Side-chain replacements in an antibody Fv designed against a DUF971 protein

The target is a DUF971 domain-containing protein from a Chlamydiota bacterium.

Target sequence: MKEILLEMRQIGATTIELTYSDGVIKKLHLETVQKNCGCTRCKGGQAVAHPGVSVSKVSTVGRFGLKFYFLKGCQQGIYGHKQLRDIPCDF

Starting Fv, numbered sequentially along each chain: VH: EVQLVESGGDLVKPGGSLKLSCAASGFTFQWSGLSWVRQTPDKRLEWVATIRFDGAGKYYPDTVKGRFTISRDNAKNTLYLQMSSLKSEDTAMYYCTRRAYDRDGTVLGLGYWGQGTSVTVSS VL: NIMMTQSPSSLAVSAGEKVTMNCKSSQSLFSSKQNKNLLAWYQQKPGQSPKLLIYWASNRYSGVPDRFTGSGSGTDFTLTISSVQTEDLAVYYCHQVLNLVILTFGGGTKLEIK

Modelled complex:
């Protein structure tokens, strides 16, 4: 079975958990997600993650990834499912 | 408090169609994956369908694939099961279910079940 | 798919007796990622929906009396009721929690009180 993102949970304002079909759970601060932005500007070394950042919305982008609508900082990044799964858990 | 309420079960003839609903509250529905599980008259529990939080992934056993469609309306916090080409072996109590997590965010099992809605397929 | 087999299919005991029922999976349910055996037990009383009873093979869910004990590992699991009470009349199901998409259950063990 492919590792499929099945659901997610927001824990408080600043933490997200991603649950995959094989039982893996990624526990991430939203700041950590923001640090991993892959948009052109952030890849160019201009990524700025805001401590304690939250989101207003998380949406899917086709079958490939998620877009996080951060309340501060870069909102351009699209985060691939493999990319998100490969981020080390914060806790 | 998490609540799941199924509806739409009925008596239908073989070959007929029926759409079940599951109204949800008490959790962030748009971010939760959900499943339908049915209980046949002999009391066996049988998985029917699973849907990804965004509706982009839908999964079925071979017994219902091609006949049943799981769907969701995240604006209405409602899960659906569209059933077509119904057979007598589809007679069951249909439950919608959701995973429970512990305090540390690890999956425990299916912690939330609705009361069920009864489907009878009979001539 | 992960096949789940329960035995016995039914049993009848007097109140106060010890009851043991078994669940076997076609593959190991031990997750090294989580360091847990990913097996759940459910209790379904007459006219009710199933409710989660035991998780991770041996942990009682909230509100479950301590007379219910889950044990086992790998492919072989046991649910024990140390002193059966009349309200324990139910069907008991095991469920693998390793695959979160394809849900598979044991066939159930029906417990009756003489």

Every structure and outcome here is computed rather than observed in an experiment.

1. Heavy Asp54Tyr is predicted to be deleterious. The aspartate touches only target Thr60, whereas tyrosine extends over Val58 and Ser59 as well and hydrogen bonds to the Val58 backbone. Heavy Phe53 gains target Leu66, while heavy Tyr101 loses target Ile25. The added contacts do not explain the decline, and the starting sequence remains the working design.

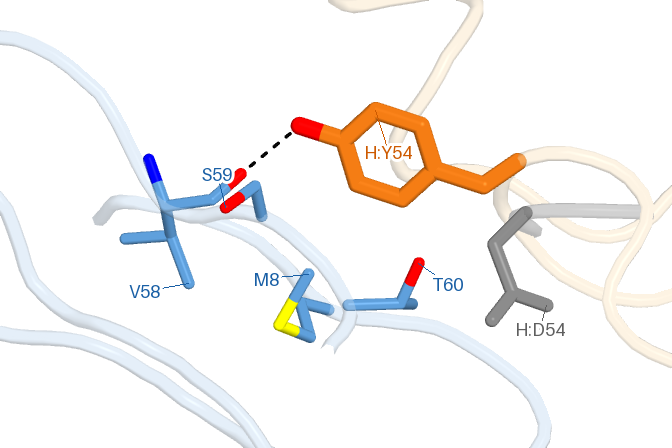
Heavy Asp54Tyr beside target Val58, Ser59 and Thr60, with the old side chain gray, the new one orange and target residues blue. Each close-up shows one of several predicted models, with close polar atoms joined by dashes; the text counts only contacts that most of the models share.

2. Heavy Ser32Lys with heavy Gly33Asp ranks far lower, and no reliable complex emerges. In the working design, Ser32 grazes target Glu7 and the Gly33 backbone hydrogen bonds to it. Larger, charged side chains may crowd this close approach, although the pair does not reveal which matters more.

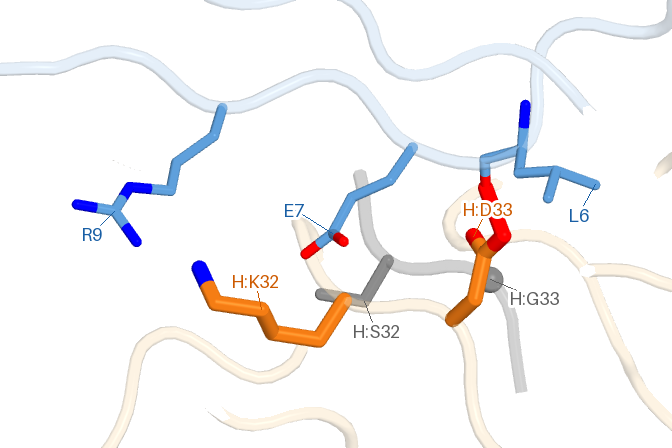
Heavy Ser32Lys and Gly33Asp near target Leu6, Glu7 and Arg9.

3. Combining heavy Phe53Leu and heavy Arg99Ala is expected to hurt severely. Phe53 lies against target Leu5 through Met8 and Thr60, and forms a backbone hydrogen bond with Leu6. Arg99 makes a salt bridge to target Glu7. The variant has no dependable binding geometry, so neither loss can be singled out.

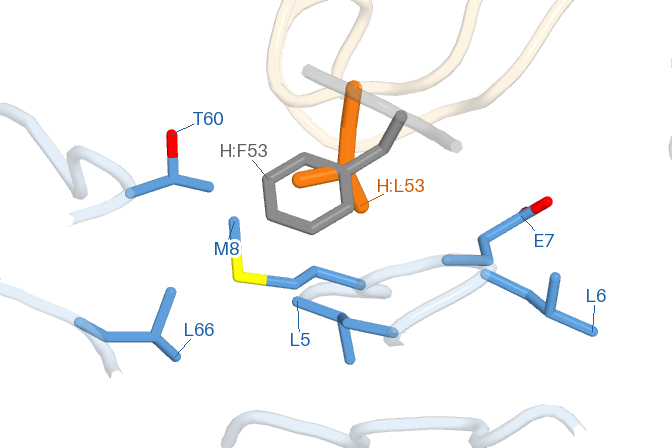
Heavy Phe53Leu among target Leu5, Leu6, Glu7, Met8 and Thr60.

4. Heavy Gly33Tyr alone is predicted to be strongly deleterious, leaving the Fv without a credible placement. Glycine lets the backbone approach target Glu7 closely enough to hydrogen bond. Together with variant 2, this suggests that there is little room for a side chain here.

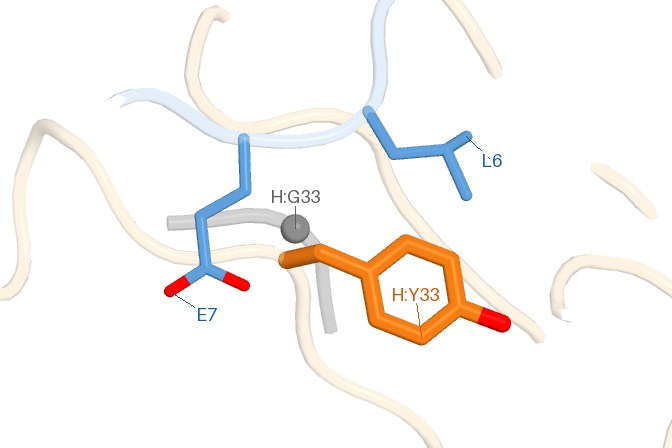
Heavy Gly33Tyr beside target Leu6 and Glu7.

5. The variant carrying heavy Phe53Leu and heavy Tyr101Trp ranks far lower, with no trustworthy complex. Tyr101 hydrogen bonds to target Glu7 and Thr19 and also rests against Arg9 and Ile25. Tryptophan lacks its hydroxyl, while leucine gives up the broad aromatic face of Phe53. Either change could be responsible.

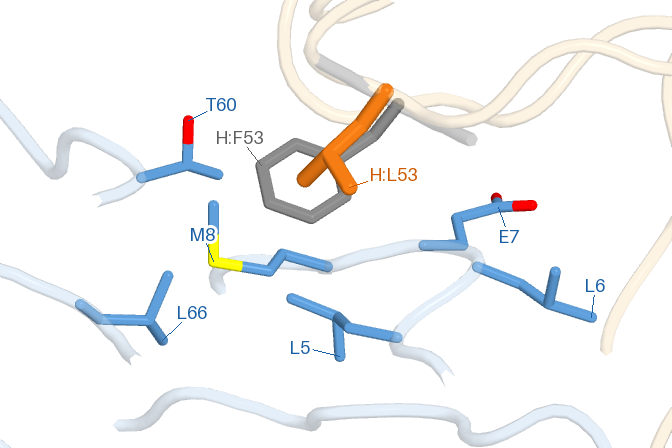
Heavy Phe53Leu with target Leu5 through Met8, Thr60 and Leu66.

6. Heavy Arg52Asp is expected to hurt greatly, and the model cannot settle on a complex. Arginine lays its long side chain along target Ile4, Leu5 and Leu6 and hydrogen bonds to the Leu5 backbone. A short carboxylate is probably a poor partner for this nonpolar patch.

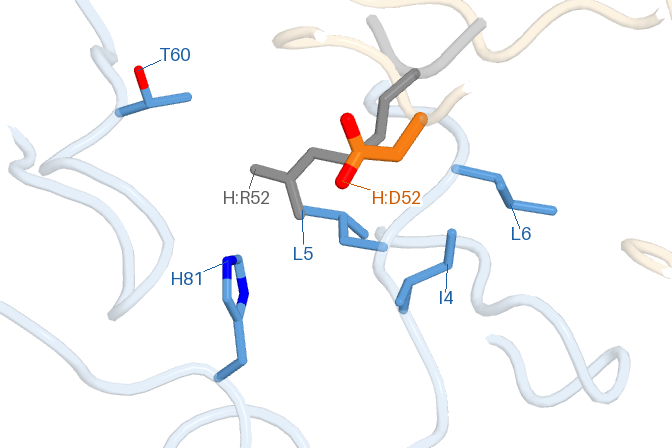
Heavy Arg52Asp near target Ile4, Leu5 and Leu6.

7. Heavy Arg52Ile is predicted to be beneficial and enters the working design. Isoleucine gives up the hydrogen bond and, of arginine's partners, keeps only target Leu6. Heavy Trp31 gains target Val55 and heavy Asp54 bonds to the target Thr60 backbone, while heavy Phe53 and Tyr101 lose their packing against target Leu6 and Ile25, respectively. Set beside the aspartate result, this suggests that the patch prefers a hydrophobic side chain to either charge.

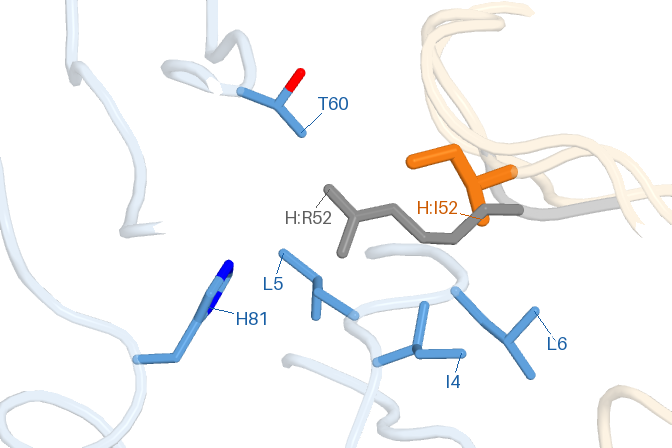
Heavy Arg52Ile near target Ile4, Leu5 and Leu6.

8. Heavy Arg99Leu ranks higher and is also carried forward. The salt bridge to target Glu7 disappears, and leucine only brushes Leu6 and Glu7. Heavy Tyr101 recovers target Ile25, while light Gln34 loses its bond to the target Gly23 backbone. Heavy Gly33 and Tyr101 already supply partners for Glu7, so the salt bridge may not repay the cost of stripping water from arginine.

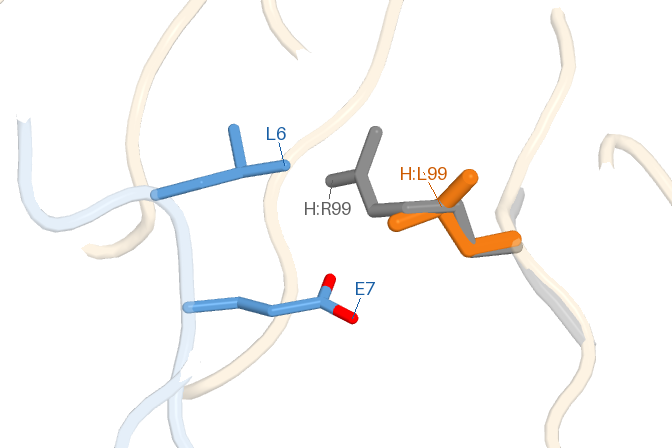
Heavy Arg99Leu beside target Leu6 and Glu7.

9. Heavy Ala56Thr with heavy Tyr59Trp is inferior by the score and is set aside. Threonine loses alanine's faint contact with target Thr60, and tryptophan meets only target Ile4, as tyrosine does. Light Gln34 regains its hydrogen bond, and contact with target Leu6 passes from light Val101 to light Leu100. Heavy Asp54 loses its bond to the target Thr60 backbone, a possible cost that cannot be assigned to either replacement.

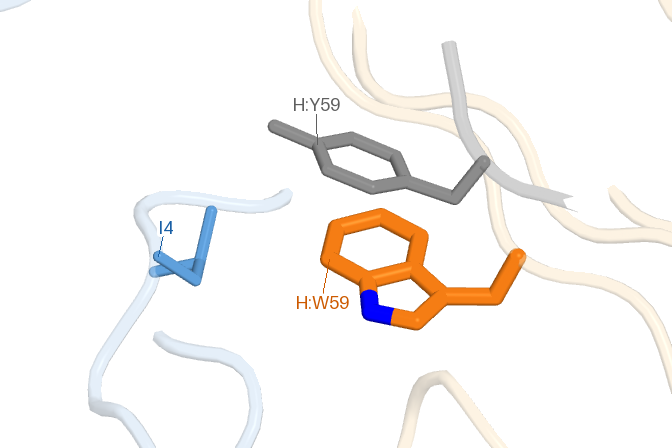
Heavy Tyr59Trp against target Ile4.

10. Together, heavy Tyr101Ile and heavy Gly105Tyr are predicted to be highly deleterious. Isoleucine touches only target Thr19 and cannot make tyrosine's hydrogen bonds to Glu7 and Thr19. Where glycine merely skims the surface, Tyr105 lies against target Ile25, Lys27 and Phe91 and bonds to the Phe91 backbone. Light Gln34 regains its bond, but heavy Asp104 loses its bond to target Lys27 and light Val101 leaves target Leu6. New peripheral contacts apparently fail to compensate for the disrupted central ones.

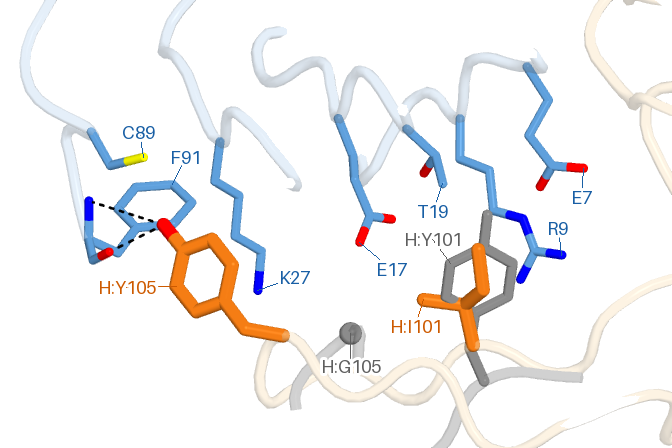
Heavy Tyr101Ile and Gly105Tyr among target Glu7, Arg9, Thr19, Lys27 and Phe91.

11. Heavy Phe53Gly paired with heavy Tyr101Trp ranks far lower and yields no convincing arrangement. Glycine removes the ring that covers target Leu5, Glu7, Met8 and Thr60, and tryptophan again removes the Tyr101 hydroxyl. As in variant 5, two major contact residues change at once, so their effects cannot be separated.

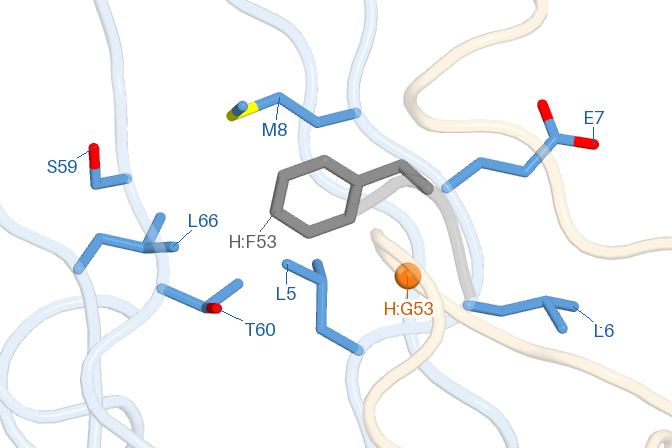
Heavy Phe53Gly with target Leu5 through Met8, Ser59, Thr60 and Leu66.

12. Light Leu100Phe is expected to hurt badly, with no reliable placement of the Fv. Leucine sits against target Ser21, and their backbones share a hydrogen bond. Phenylalanine is also hydrophobic, so the likely difficulty is fitting a larger, rigid ring against this loop.

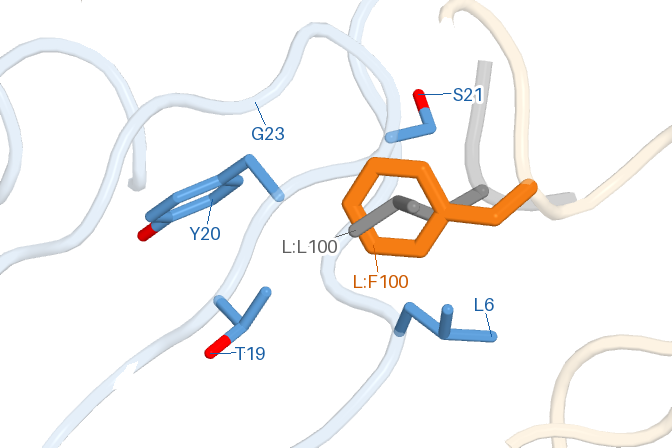
Light Leu100Phe near target Tyr20, Ser21 and Gly23.

13. Heavy Ser32Asn is far inferior by the score. Both residues make only glancing contact with target Glu7, so the contacts offer no explanation. Serine may help shape the loop between heavy residues 31 and 33, both of which bond to the target through their backbones.

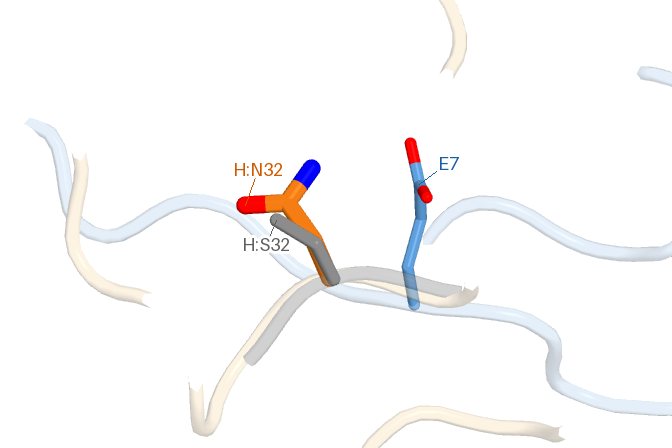
Heavy Ser32Asn beside target Glu7.

14. Heavy Trp31Tyr with heavy Phe53Trp is predicted to be beneficial, and both join the working design. Tyr31 keeps the packing and backbone bond with target Met8, and trades Gln10, Ile16 and Val55 for Val58, whose backbone it hydrogen bonds. Trp53 keeps the backbone bond to target Leu6 and exchanges Thr60 for packing against Leu6, Ser59 and Leu66. Heavy Ile52 reaches target Ile4 and light Gln34 regains its bond, although heavy Asp54 loses its packing and backbone bond at target Thr60. The two rings plausibly fit the surface between these target strands better, but the credit belongs to the pair.

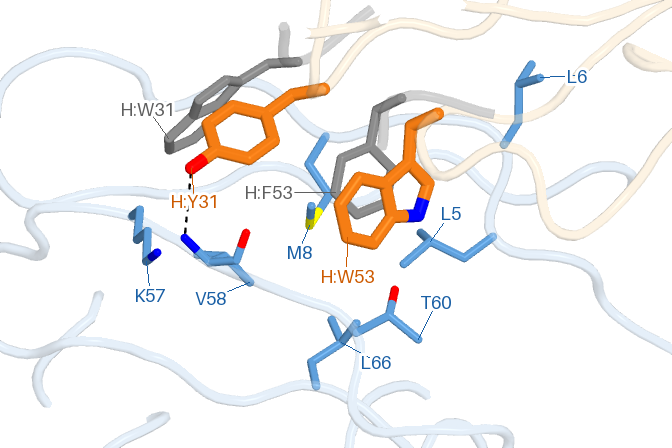
Heavy Trp31Tyr and Phe53Trp among target Leu5, Leu6, Met8, Val58 and Leu66.

15. Heavy Ser32Asp with light Leu100Lys ranks far lower, and the complex becomes uncertain. Aspartate would bring a negative charge near target Glu7, which serine only skirts. Lysine would place a charge where leucine rests on target Ser21 and Gly23. Variants 12 and 13 show that each position is sensitive, so either could account for the result.

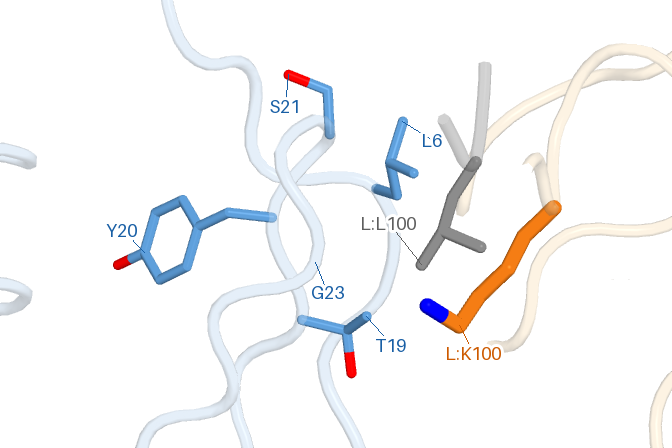
Light Leu100Lys near target Tyr20, Ser21 and Gly23.

16. Heavy Leu99Ile with light Asn99Ser is predicted to be neutral and is not retained. Isoleucine sits more firmly against target Glu7 than leucine does, while serine, like asparagine, scarcely meets target Ser21. Heavy Arg98 gains a salt bridge to target Glu7, and light Gln34 loses its bond to target Gly23. These conservative changes appear to be tolerated together, and the new salt bridge brings no net advantage.

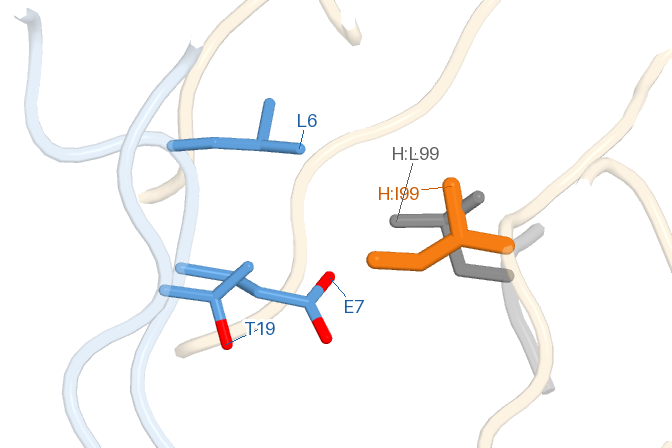
Heavy Leu99Ile near target Leu6, Glu7 and Thr19.

The best design overall is variant 14, which carries heavy Trp31Tyr, Arg52Ile, Phe53Trp and Arg99Leu with an unchanged light chain. It ranks far higher than the start, and its interface is predicted with confidence.

Final sequence: VH: EVQLVESGGDLVKPGGSLKLSCAASGFTFQYSGLSWVRQTPDKRLEWVATIIWDGAGKYYPDTVKGRFTISRDNAKNTLYLQMSSLKSEDTAMYYCTRLAYDRDGTVLGLGYWGQGTSVTVSS VL: NIMMTQSPSSLAVSAGEKVTMNCKSSQSLFSSKQNKNLLAWYQQKPGQSPKLLIYWASNRYSGVPDRFTGSGSGTDFTLTISSVQTEDLAVYYCHQVLNLVILTFGGGTKLEIK

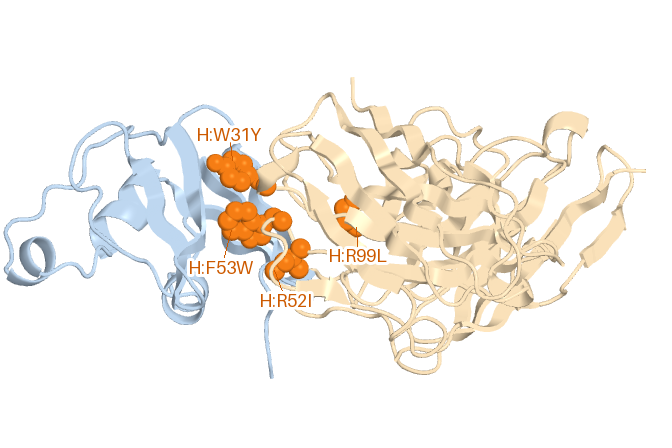
The final complex, with the target pale blue, the Fv pale orange and side chains that differ from the start shown as orange spheres.

The predictions favor a binder that follows target Ile4 through Met8 closely, with backbone hydrogen bonds from heavy 53, 33 and 31 to target Leu6, Glu7 and Met8, respectively. They favor tyrosine at heavy 31 together with tryptophan at heavy 53, a branched hydrophobic residue at heavy 52 against target Ile4 and Leu6, and an aliphatic residue in place of arginine at heavy 99. Heavy Tyr101 appears worth keeping for its bonds to target Glu7 and Thr19, although it is never replaced alone. Light Leu100 suits the loop at target Ser21.

The predictions disfavor enlarging heavy Ser32 or Gly33, placing an acid at heavy 52, and introducing tyrosine at heavy 54 or phenylalanine at light 100. Every variant that shrinks heavy 53 also fares poorly, though always alongside another replacement. On this target, close backbone pairing and well-fitted nonpolar side chains are expected to matter more than salt bridges or added contacts at the rim.